The target is a DUF4760 domain-containing protein from Pseudomonadota, possibly a single domain of it: MGTLIEFNQAYGFWVQTGAIIISIAVTGYFAQKAIVKNGKSAKDTLEHNHLMIRKRATIDILIQENQDKELVEAKRIVMALPGEASFIKYLEPNLCDDDNSKKEKECIRILLNRYEFVALGIKNGAFEEEIYKRLKYSDTMDIWAKAKPMIMELRRQKKRQTYYQEFEWLANRWEKNELTTNQPN

The starting binder is a nanobody (VHH) of 122 residues: QVQLQESGGGLVQAGGSLRLSCAASGSLSNLDNEGWYRQAPGKEREFVATIFVSGSTYYADSVKGRFTISRDNAKNTVYLQMNSLKPEDTAVYYCAVTIDEDPDSDDYKTYWGQGTQVTVSS

This is the structural model for those sequences.
């Protein structure tokens, strides 16, 4: 009688103890999985939000470009210049002293300042580079090629090595990483 | 003050070549560019070519591909190599040196040579 009761009590104790240990382990396992899952979900949400902010900001500056009458007019004038013309001639004061040449020079300055602004925004992660690149790659690289001799000479003349350095950074970056085609696969 | 002396002008037949030289003396501090202009009788002075201190060049459309501007920094001399000359190139050619006297205010001073005659016979 006493030996059987003691055996049943000991057996019941070890079964309950084992069940409690398994329950704690199972609970700890699922608690740990939930903590890891919640941390990953929060990170994914933050990264998605940052991406959407950059995309929206990039679309907003593209819409703003179409609404900015001064920029639209400057772009029209600069794009009407001879296709192979270097911009460096606008730094020769005896050649470009008439009102039309001064207007053309000002339009070039407006356009270059726009590229400098966009390049800085891309560099600092405020704008989505791939969206801007897919829309503006050819125009940006064409303008850089025409402007580079003028910019280098302007830096020397004004002793300001920082003039248009963000535009240069972007152009150099895109020269190394050209626009790729959309691959179907 | 900057003093300019052109040389190398003369008479040449069409299709020929000449090389103009412009030797500069005096202070060339803050040099912006050096160039060539020309003036035919009864016409306004027209731009021919310029070279900036950086080495970048710019040419009038009428001479592009035929004329080459270059600079020898050791001699403070600018050259205009004129090839495939045409009677229309007949003019007095003036060397010009432009100095940026105040980089903060775009205050430029241009010094002109006395000119050298180039005559291209047909």
């Amino acid at each position: 009688m006493g030996t059987l009761i003691e055996f049943n009590q000991a057996y019941g104790f070890w079964v309950q103890t084992g069940a409690i240990i398994i329950s704690i382990a199972v609970t700890g396992y699922f608690a740990q999985k939930a903590i890891v899952k919640n941390g990953k979900s929060a990170k994914d949400t933050l990264e998605h939000n940052h991406l959407m902010i950059r995309k929206r900001a990039t679309i907003d500056i593209l819409i703003q470009e179409n609404q900015d009458k001064e920029l639209v007019e400057a772009k029209r004038i600069v794009m009407a210049l001879p296709g192979e013309a270097s911009f460096i001639k606008y730094l020769e004061p005896n050649l470009c002293d008439d009102d039309n040449s001064k207007k053309e020079k000002e339009c070039i300055r407006i356009l270059l300042n726009r590229y400098e602004f966009v390049a800085l925004g891309i560099k600092n992660g405020a704008f989505e580079e791939e969206i801007y690149k897919r829309l503006k790659y050819s125009d940006t690289m064409d303008i850089w090629a025409k402007a580079k001799p003028m910019i280098m000479e302007l830096r020397r003349q004004k002793k300001r090595q920082t003039y248009y350095q963000e535009f240069e950074w972007l152009a150099n970056r895109w020269e190394k990483n050209e626009l790729t085609t959309n691959q179907p696969n | 003050q900057v003093q300019l002396q052109e040389s190398g002008g003369g008479l040449v037949q069409a299709g020929g070549s000449l090389r103009l030289s412009c030797a500069a003396s005096g202070s060339l501090s803050n040099l912006d560019n050096e160039g060539w202009y020309r003036q035919a009788p009864g016409k306004e002075r027209e731009f021919v070519a310029t070279i900036f201190v950086s080495g970048s060049t710019y040419y009038a459309d009428s001479v592009k591909g035929r004329f080459t501007i270059s600079r020898d920094n050791a001699k403070n001399t600018v050259y205009l190599q004129m090839n495939s000359l045409k009677p229309e190139d007949t003019a007095v050619y003036y060397c010009a040196v432009t100095i940026d006297e105040d980089p903060d205010s775009d205050d430029y001073k241009t010094y002109w040579g006395q000119g050298t005659q180039v005559t291209v016979s047909s």

Numbering runs sequentially along each chain, not by an antibody scheme. Every structure and every effect on binding described here is predicted by computation, and none is measured.

The site spans two largely helical stretches of the target. One presents hydrophobic I88, L91, P93 and L95 among K89, N94 and the loop residue E92. The other presents polar E153, R156, Q157 and K158. Throughout, residues numbered 84–95 and 149–160 are the target's, and all swaps are in the binder.

At the start, the binder's CDR2 bridges both stretches, with F52 against I88, L91, E92 and E153. N33 in CDR1 and Y37 in the framework hydrogen-bond to E92, while CDR3 covers P93 and N94. This design is the first running best.

Step 1, F52G/Y108W, underperforms severely in silico. The variant has no reliable bound pose. Glycine removes the ring between the two stretches, and tryptophan enlarges a CDR3 side chain that rested on P93. Either could be responsible.

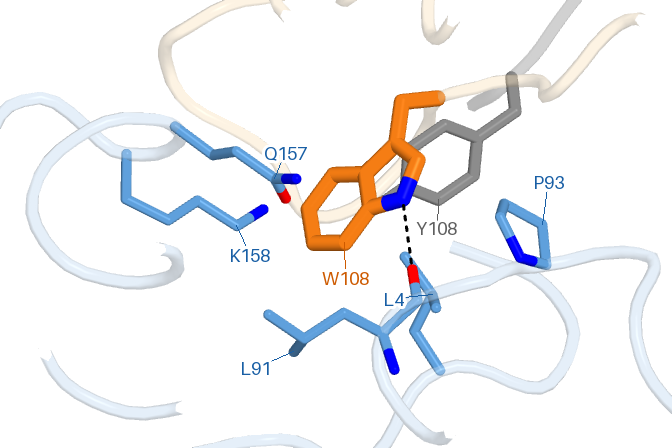
Y108W near target L91, P93, Q157 and K158, with the old side chain gray, the new one orange and target residues blue. Dashes in these pictures mark polar contacts in a single prediction; the text counts only contacts that most of the models share.

Step 2, D32Y/T110N, is predicted to be tolerated, without improving on the running best. In CDR1, tyrosine removes a negative charge near E153, still hydrogen-bonds to Q157, lies against L91 and P93, and bonds to the L91 backbone. In CDR3, N110 keeps threonine's hydrogen bond to N94 but not its packing. N33, T50 and F52 stop packing against E92, so gains and losses may cancel.

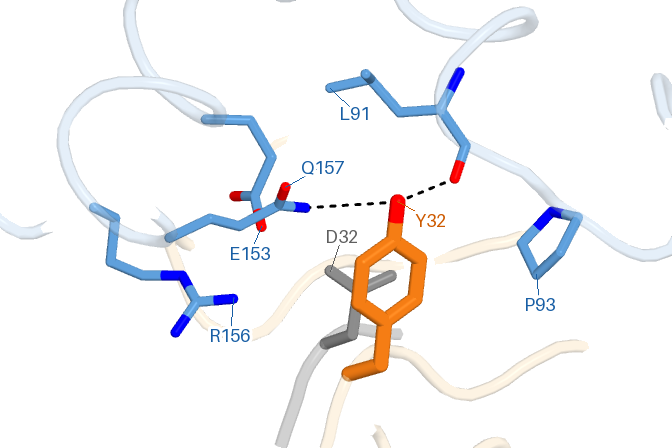
D32Y with target L91, P93, E153, R156 and Q157.

In step 3, D32E/N33M leaves predicted affinity about level. The longer glutamate reaches R156 for a salt bridge but remains near the like charge of E153. Methionine gives up the hydrogen bond to E92 and lies across E92 and P93. Neither swap is kept.

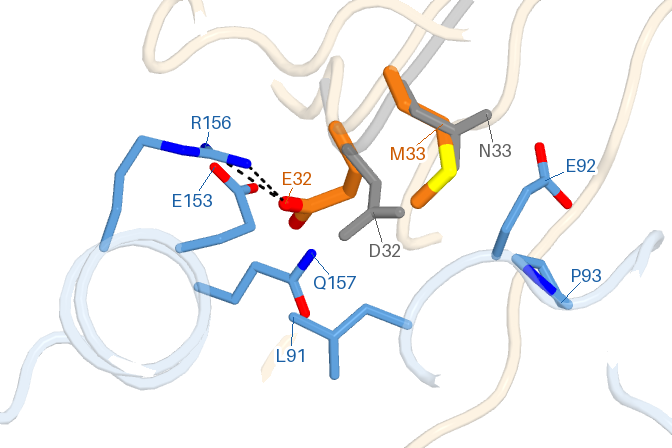
D32E/N33M among target L91, E92, P93, E153, R156 and Q157.

Step 4, F52H/T110H, is predicted to be severely damaging. No dependable pose emerges. Histidine offers a smaller, more polar ring beside I88 and L91, and a bulkier group than threonine beside N94. Their effects cannot be separated.

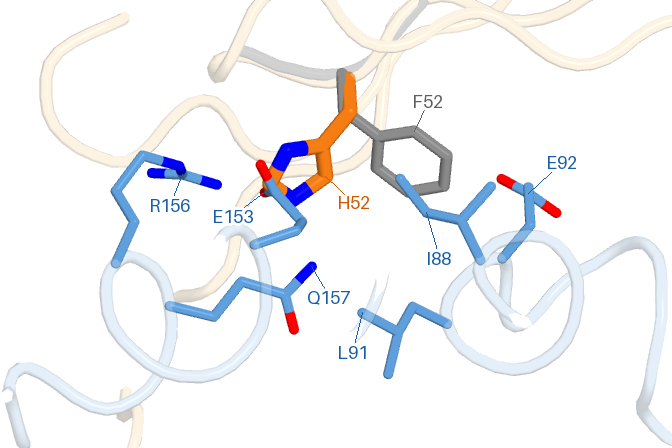
F52H, overlaid on the earlier design's pose, with target I88, L91, E92, E153, R156 and Q157.

With N30H/T110V in step 5, predicted affinity decreases. Position 30 in CDR1 makes no lasting contact in either form. Valine has threonine's shape and still touches N94, but it lacks the hydroxyl for a hydrogen bond. That loss is a plausible cause, though D32 also loses a bond to Q157 and packing around E92 thins.

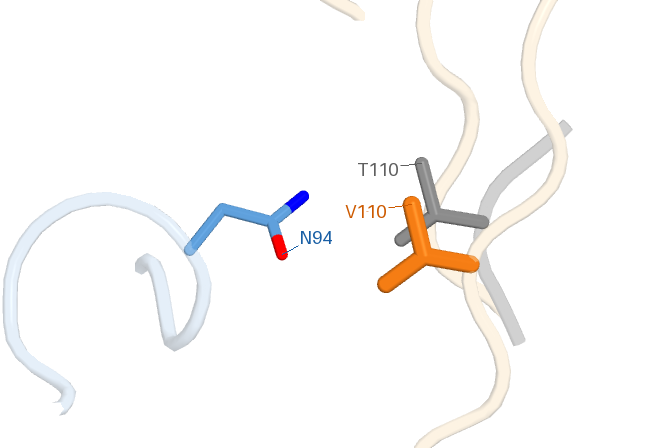
T110V beside target N94.

Step 6, F52Y/Y58W, underperforms by a wide margin in silico. Both swaps keep an aromatic ring, yet the complex cannot be modelled with confidence. The added hydroxyl at 52 may not fit, or tryptophan may be too large where Y58 of CDR2 lay against I88, K89 and L95.

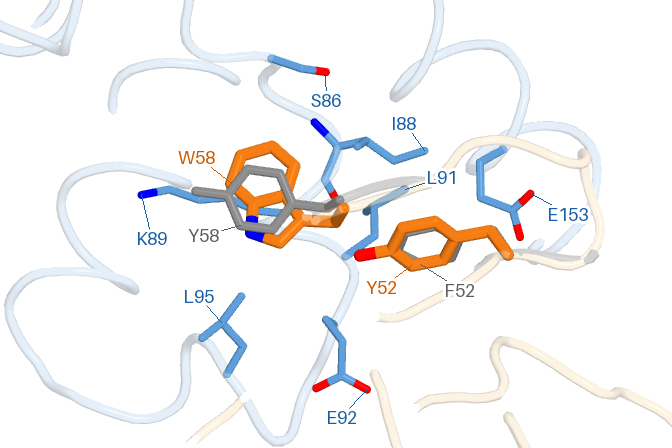
F52Y/Y58W, overlaid on the earlier design's pose, with target S86, I88, K89, L91, E92, L95 and E153.

Step 7, L31I, outperforms the starting design in silico and becomes the running best. Leucine at this CDR1 position only grazed R156, and isoleucine has no steady contact, so direct contacts do not explain the gain. Branching nearer the backbone may reposition the loop. Elsewhere, Y37 gains packing on N94 and a hydrogen bond to the L95 backbone, and D104 pairs with R160. D32 loses a bond to Q157, and N33 and T50 lose packing on E92.

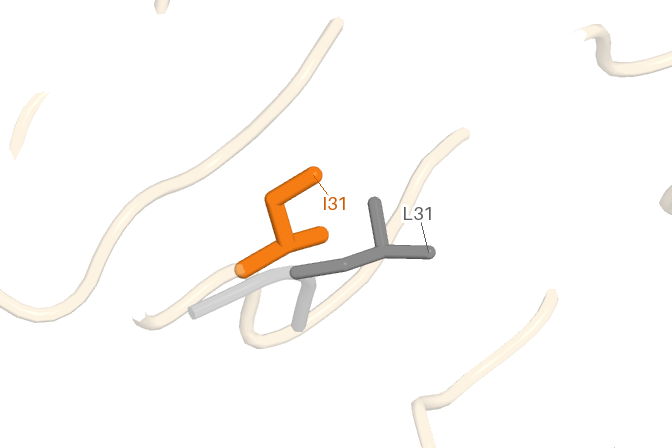
L31I, with no target residue close enough to be drawn.

In step 8, Y58I decreases predicted affinity. Tyrosine covered K89 and L95, whereas isoleucine touches I88 and K89 and leaves L95. Y37 also loses its bond to the L95 backbone. Reaching L95 seems to matter more here than hydrophobicity alone.

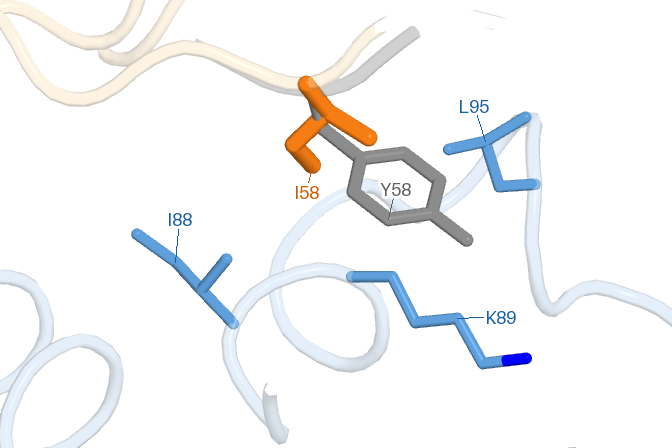
Y58I with target I88, K89 and L95.

Step 9, Y58F/T98G, is predicted to be damaging. Phenylalanine keeps K89 and L95 covered and adds I88, but glycine erases T98's packing on P93 and its hydrogen bond to N94. N33 also loses its bond to E92. The missing CDR3 side chain is the likelier cause, although the tyrosine hydroxyl disappears too.

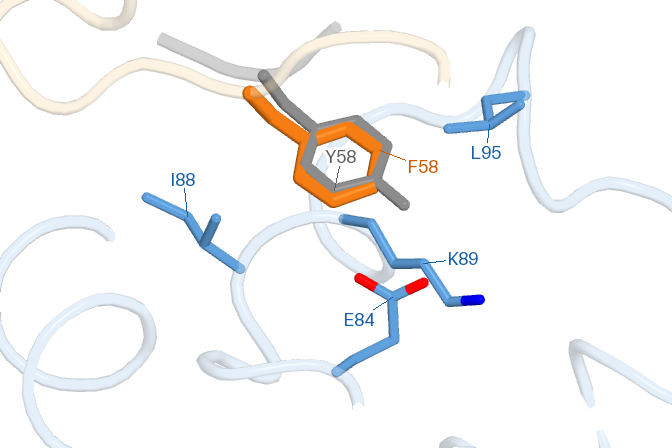
Y58F with target E84, I88, K89 and L95.

S105G, in step 10, is neutral in silico and is not kept. Serine and glycine alike only brush K158, which suggests that this CDR3 side chain contributes little.

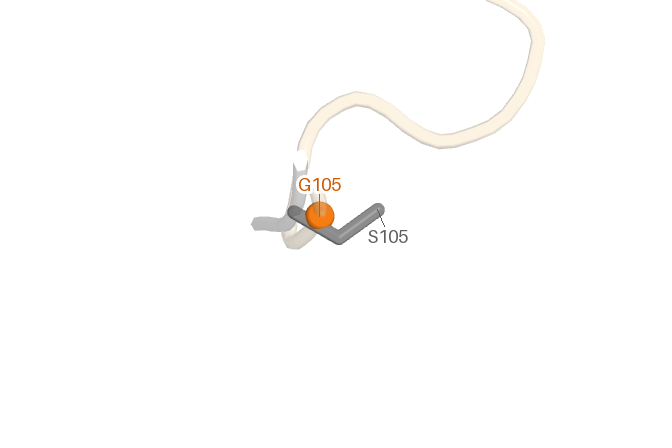
S105G, with no target residue near enough to appear.

Step 11 is F52N, and predicted affinity decreases sharply. This swap alone is enough to leave no credible pose. A small polar amide probably cannot replace the broad nonpolar face that phenylalanine sets against I88, L91 and the side chain of E153.

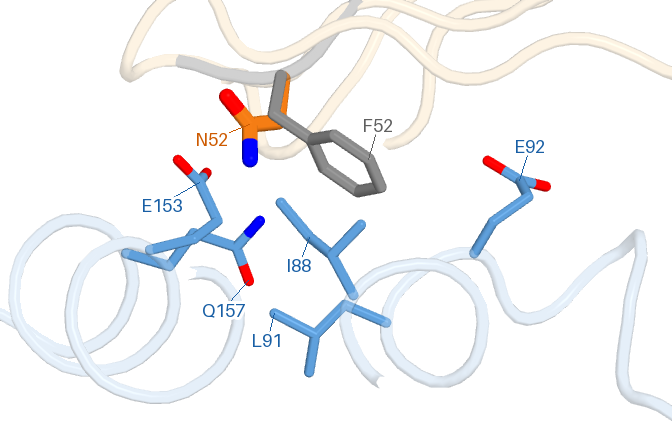
F52N, overlaid on the earlier design's pose, with target I88, L91, E92, E153 and Q157.

Step 12, D32I/Y58K, underperforms the running best heavily in silico. Isoleucine preserves the packing and backbone hydrogen bond to Q157. Lysine forms a salt bridge with E84 and still touches K89, but leaves L95. The Y37 bond to L95 and the D104 pairing with R160 also go. The pattern echoes Y58I, although D32I may share the blame.

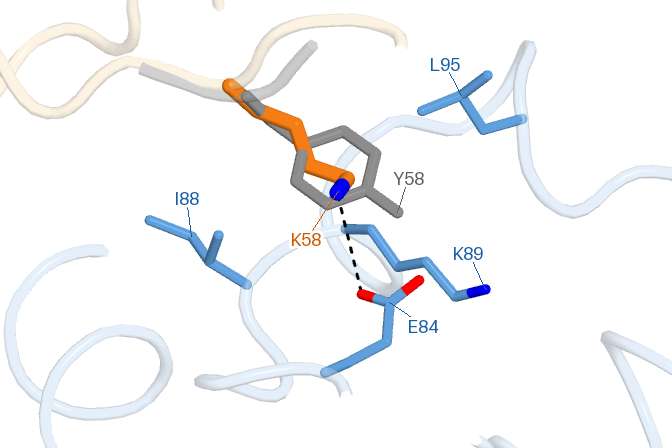
Y58K with target E84, I88, K89 and L95.

In step 13, F52Y/V53T is predicted to be highly damaging. Each swap introduces a hydroxyl into CDR2, where F52 packed between the stretches and the V53 backbone bonded to E153, and the pose becomes uncertain. Tyrosine at 52 accompanied the same result in step 6, which casts suspicion on it without isolating it.

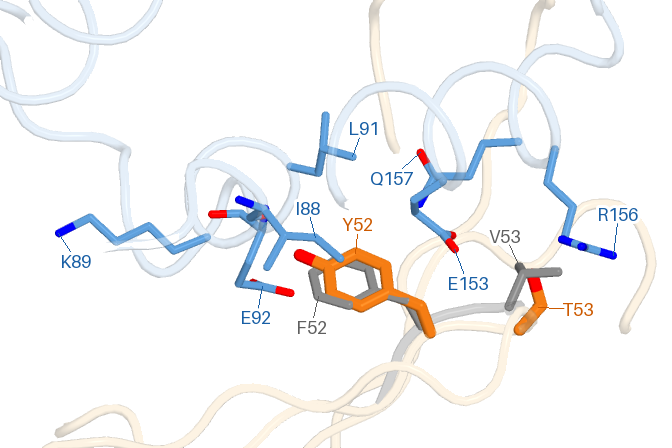
F52Y/V53T, overlaid on the earlier design's pose, with target I88, K89, L91, E92, E153, R156 and Q157.

With N33H/F52S in step 14, predicted affinity drops steeply. Again no trustworthy pose is found. Histidine replaces a hydrogen-bond partner of E92, and serine removes the ring from I88 and L91. Given F52N, the lost ring may well be sufficient.

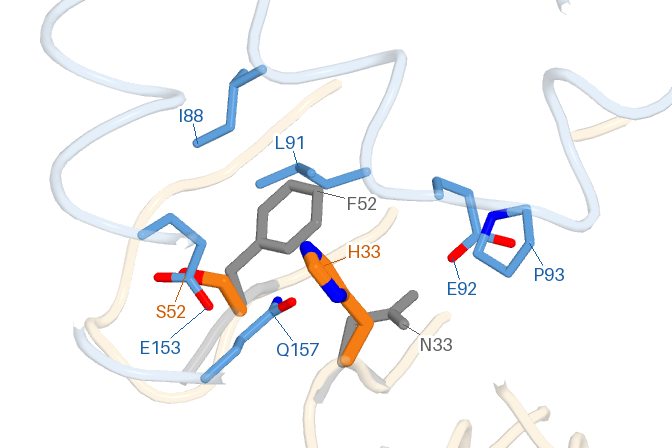
N33H/F52S, overlaid on the earlier design's pose, with target I88, L91, E92, P93, E153 and Q157.

Step 15, T50N, underperforms in silico. Both side chains at this CDR2 position barely reach E92, so the effect appears indirect. Y37 loses its bond to E92 and its packing on N94, and D32 loses its backbone bond to Q157. New salt bridges, D32 with R156 and D106 with K158, apparently do not compensate.

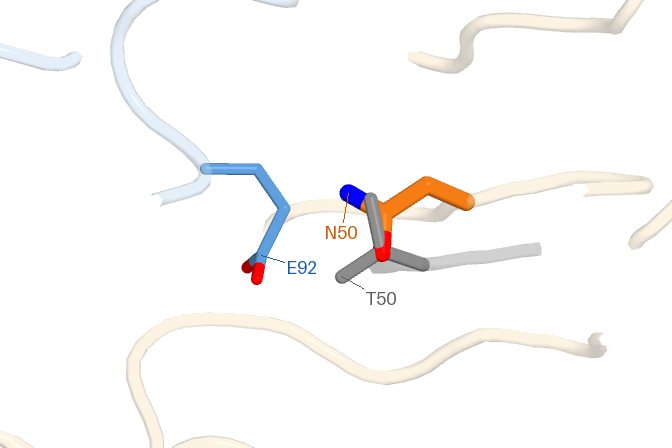
T50N beside target E92.

Step 16, D32N/S56Y, is predicted to be advantageous, and both swaps join L31I in the running best. Neutral N32 hydrogen-bonds to Q157 and to the L91 backbone, whose carbonyl can accept a bond from an amide but not from a charged aspartate. In CDR2, S56 hardly reached I88, while tyrosine spreads over I88, P149 and M152. N33 and F52 regain packing on E92, though Y37 leaves N94 and L95. Either swap, or both, may supply the gain.

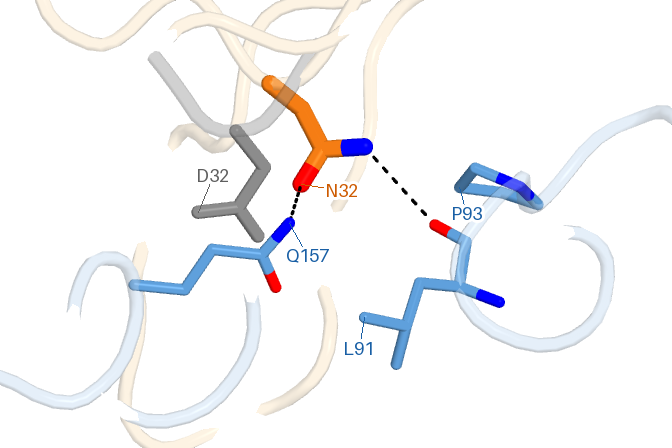
D32N with target L91, P93 and Q157.

With S54L/D106N in step 17, predicted affinity increases, and both are carried forward. In CDR2, leucine gives up serine's side-chain hydrogen bond to E153, keeps the backbone bond, and packs against M152, E153 and R156. The long side chains of glutamate and arginine offer nonpolar surface despite their charged tips. V53 recovers a backbone bond to E153, and Y56 now touches that residue too. In CDR3, N106 forfeits a salt bridge with K158. The added packing is the likelier source of the gain, but neither swap is tested alone.

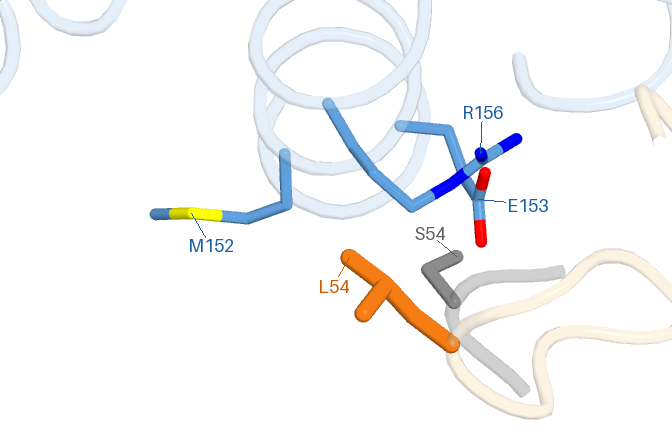
S54L with target M152, E153 and R156.

Step 18, D100R, is predicted to be tolerated but brings no clear advantage, so it is not kept. Aspartate in CDR3 only skimmed Q157 and K158. Arginine extends to bond with the L91 backbone and lie on P93, and D104 pairs with K158, while Y56 slips off E153. New contacts need not produce a net gain.

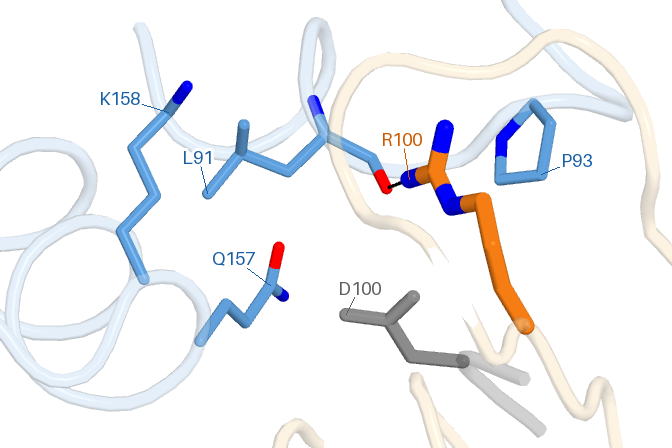
D100R with target L91, P93, Q157 and K158.

The best design overall comes from step 17 and carries L31I/D32N/S54L/S56Y/D106N. It far outperforms the start in silico, with a confidently predicted interface: QVQLQESGGGLVQAGGSLRLSCAASGSLSNINNEGWYRQAPGKEREFVATIFVLGYTYYADSVKGRFTISRDNAKNTVYLQMNSLKPEDTAVYYCAVTIDEDPDSNDYKTYWGQGTQVTVSS

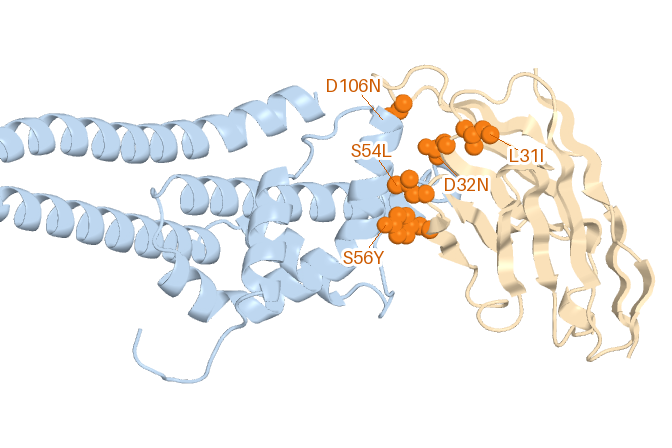
The whole final complex, with the target pale blue, the binder pale orange and side chains that differ from the start as orange spheres.

For this target, the predictions favor a hydrophobic CDR2 spanning both stretches. Its center is phenylalanine at 52, against I88, L91, E92 and E153, and no variant replacing it keeps a reliable pose, even with another aromatic. Around it, the favored design has tyrosine at 58 reaching L95, tyrosine at 56 over I88, P149 and M152, and leucine at 54 along M152, E153 and R156. The last two each arrive with another swap.

At the edges, the predictions favor neutral hydrogen-bonding groups: asparagine at 32 for the L91 backbone and Q157, N33 and Y37 for E92, and a small polar residue at 110 for N94. T98 and Y108 cover P93, and isoleucine at 31 appears to help indirectly. They argue against replacing F52, losing reach to L95 from 58, putting asparagine at 50 and, less certainly, stripping the side chain from 98. Extra salt bridges are a poor guide here, since they repeatedly appear without any increase in predicted affinity.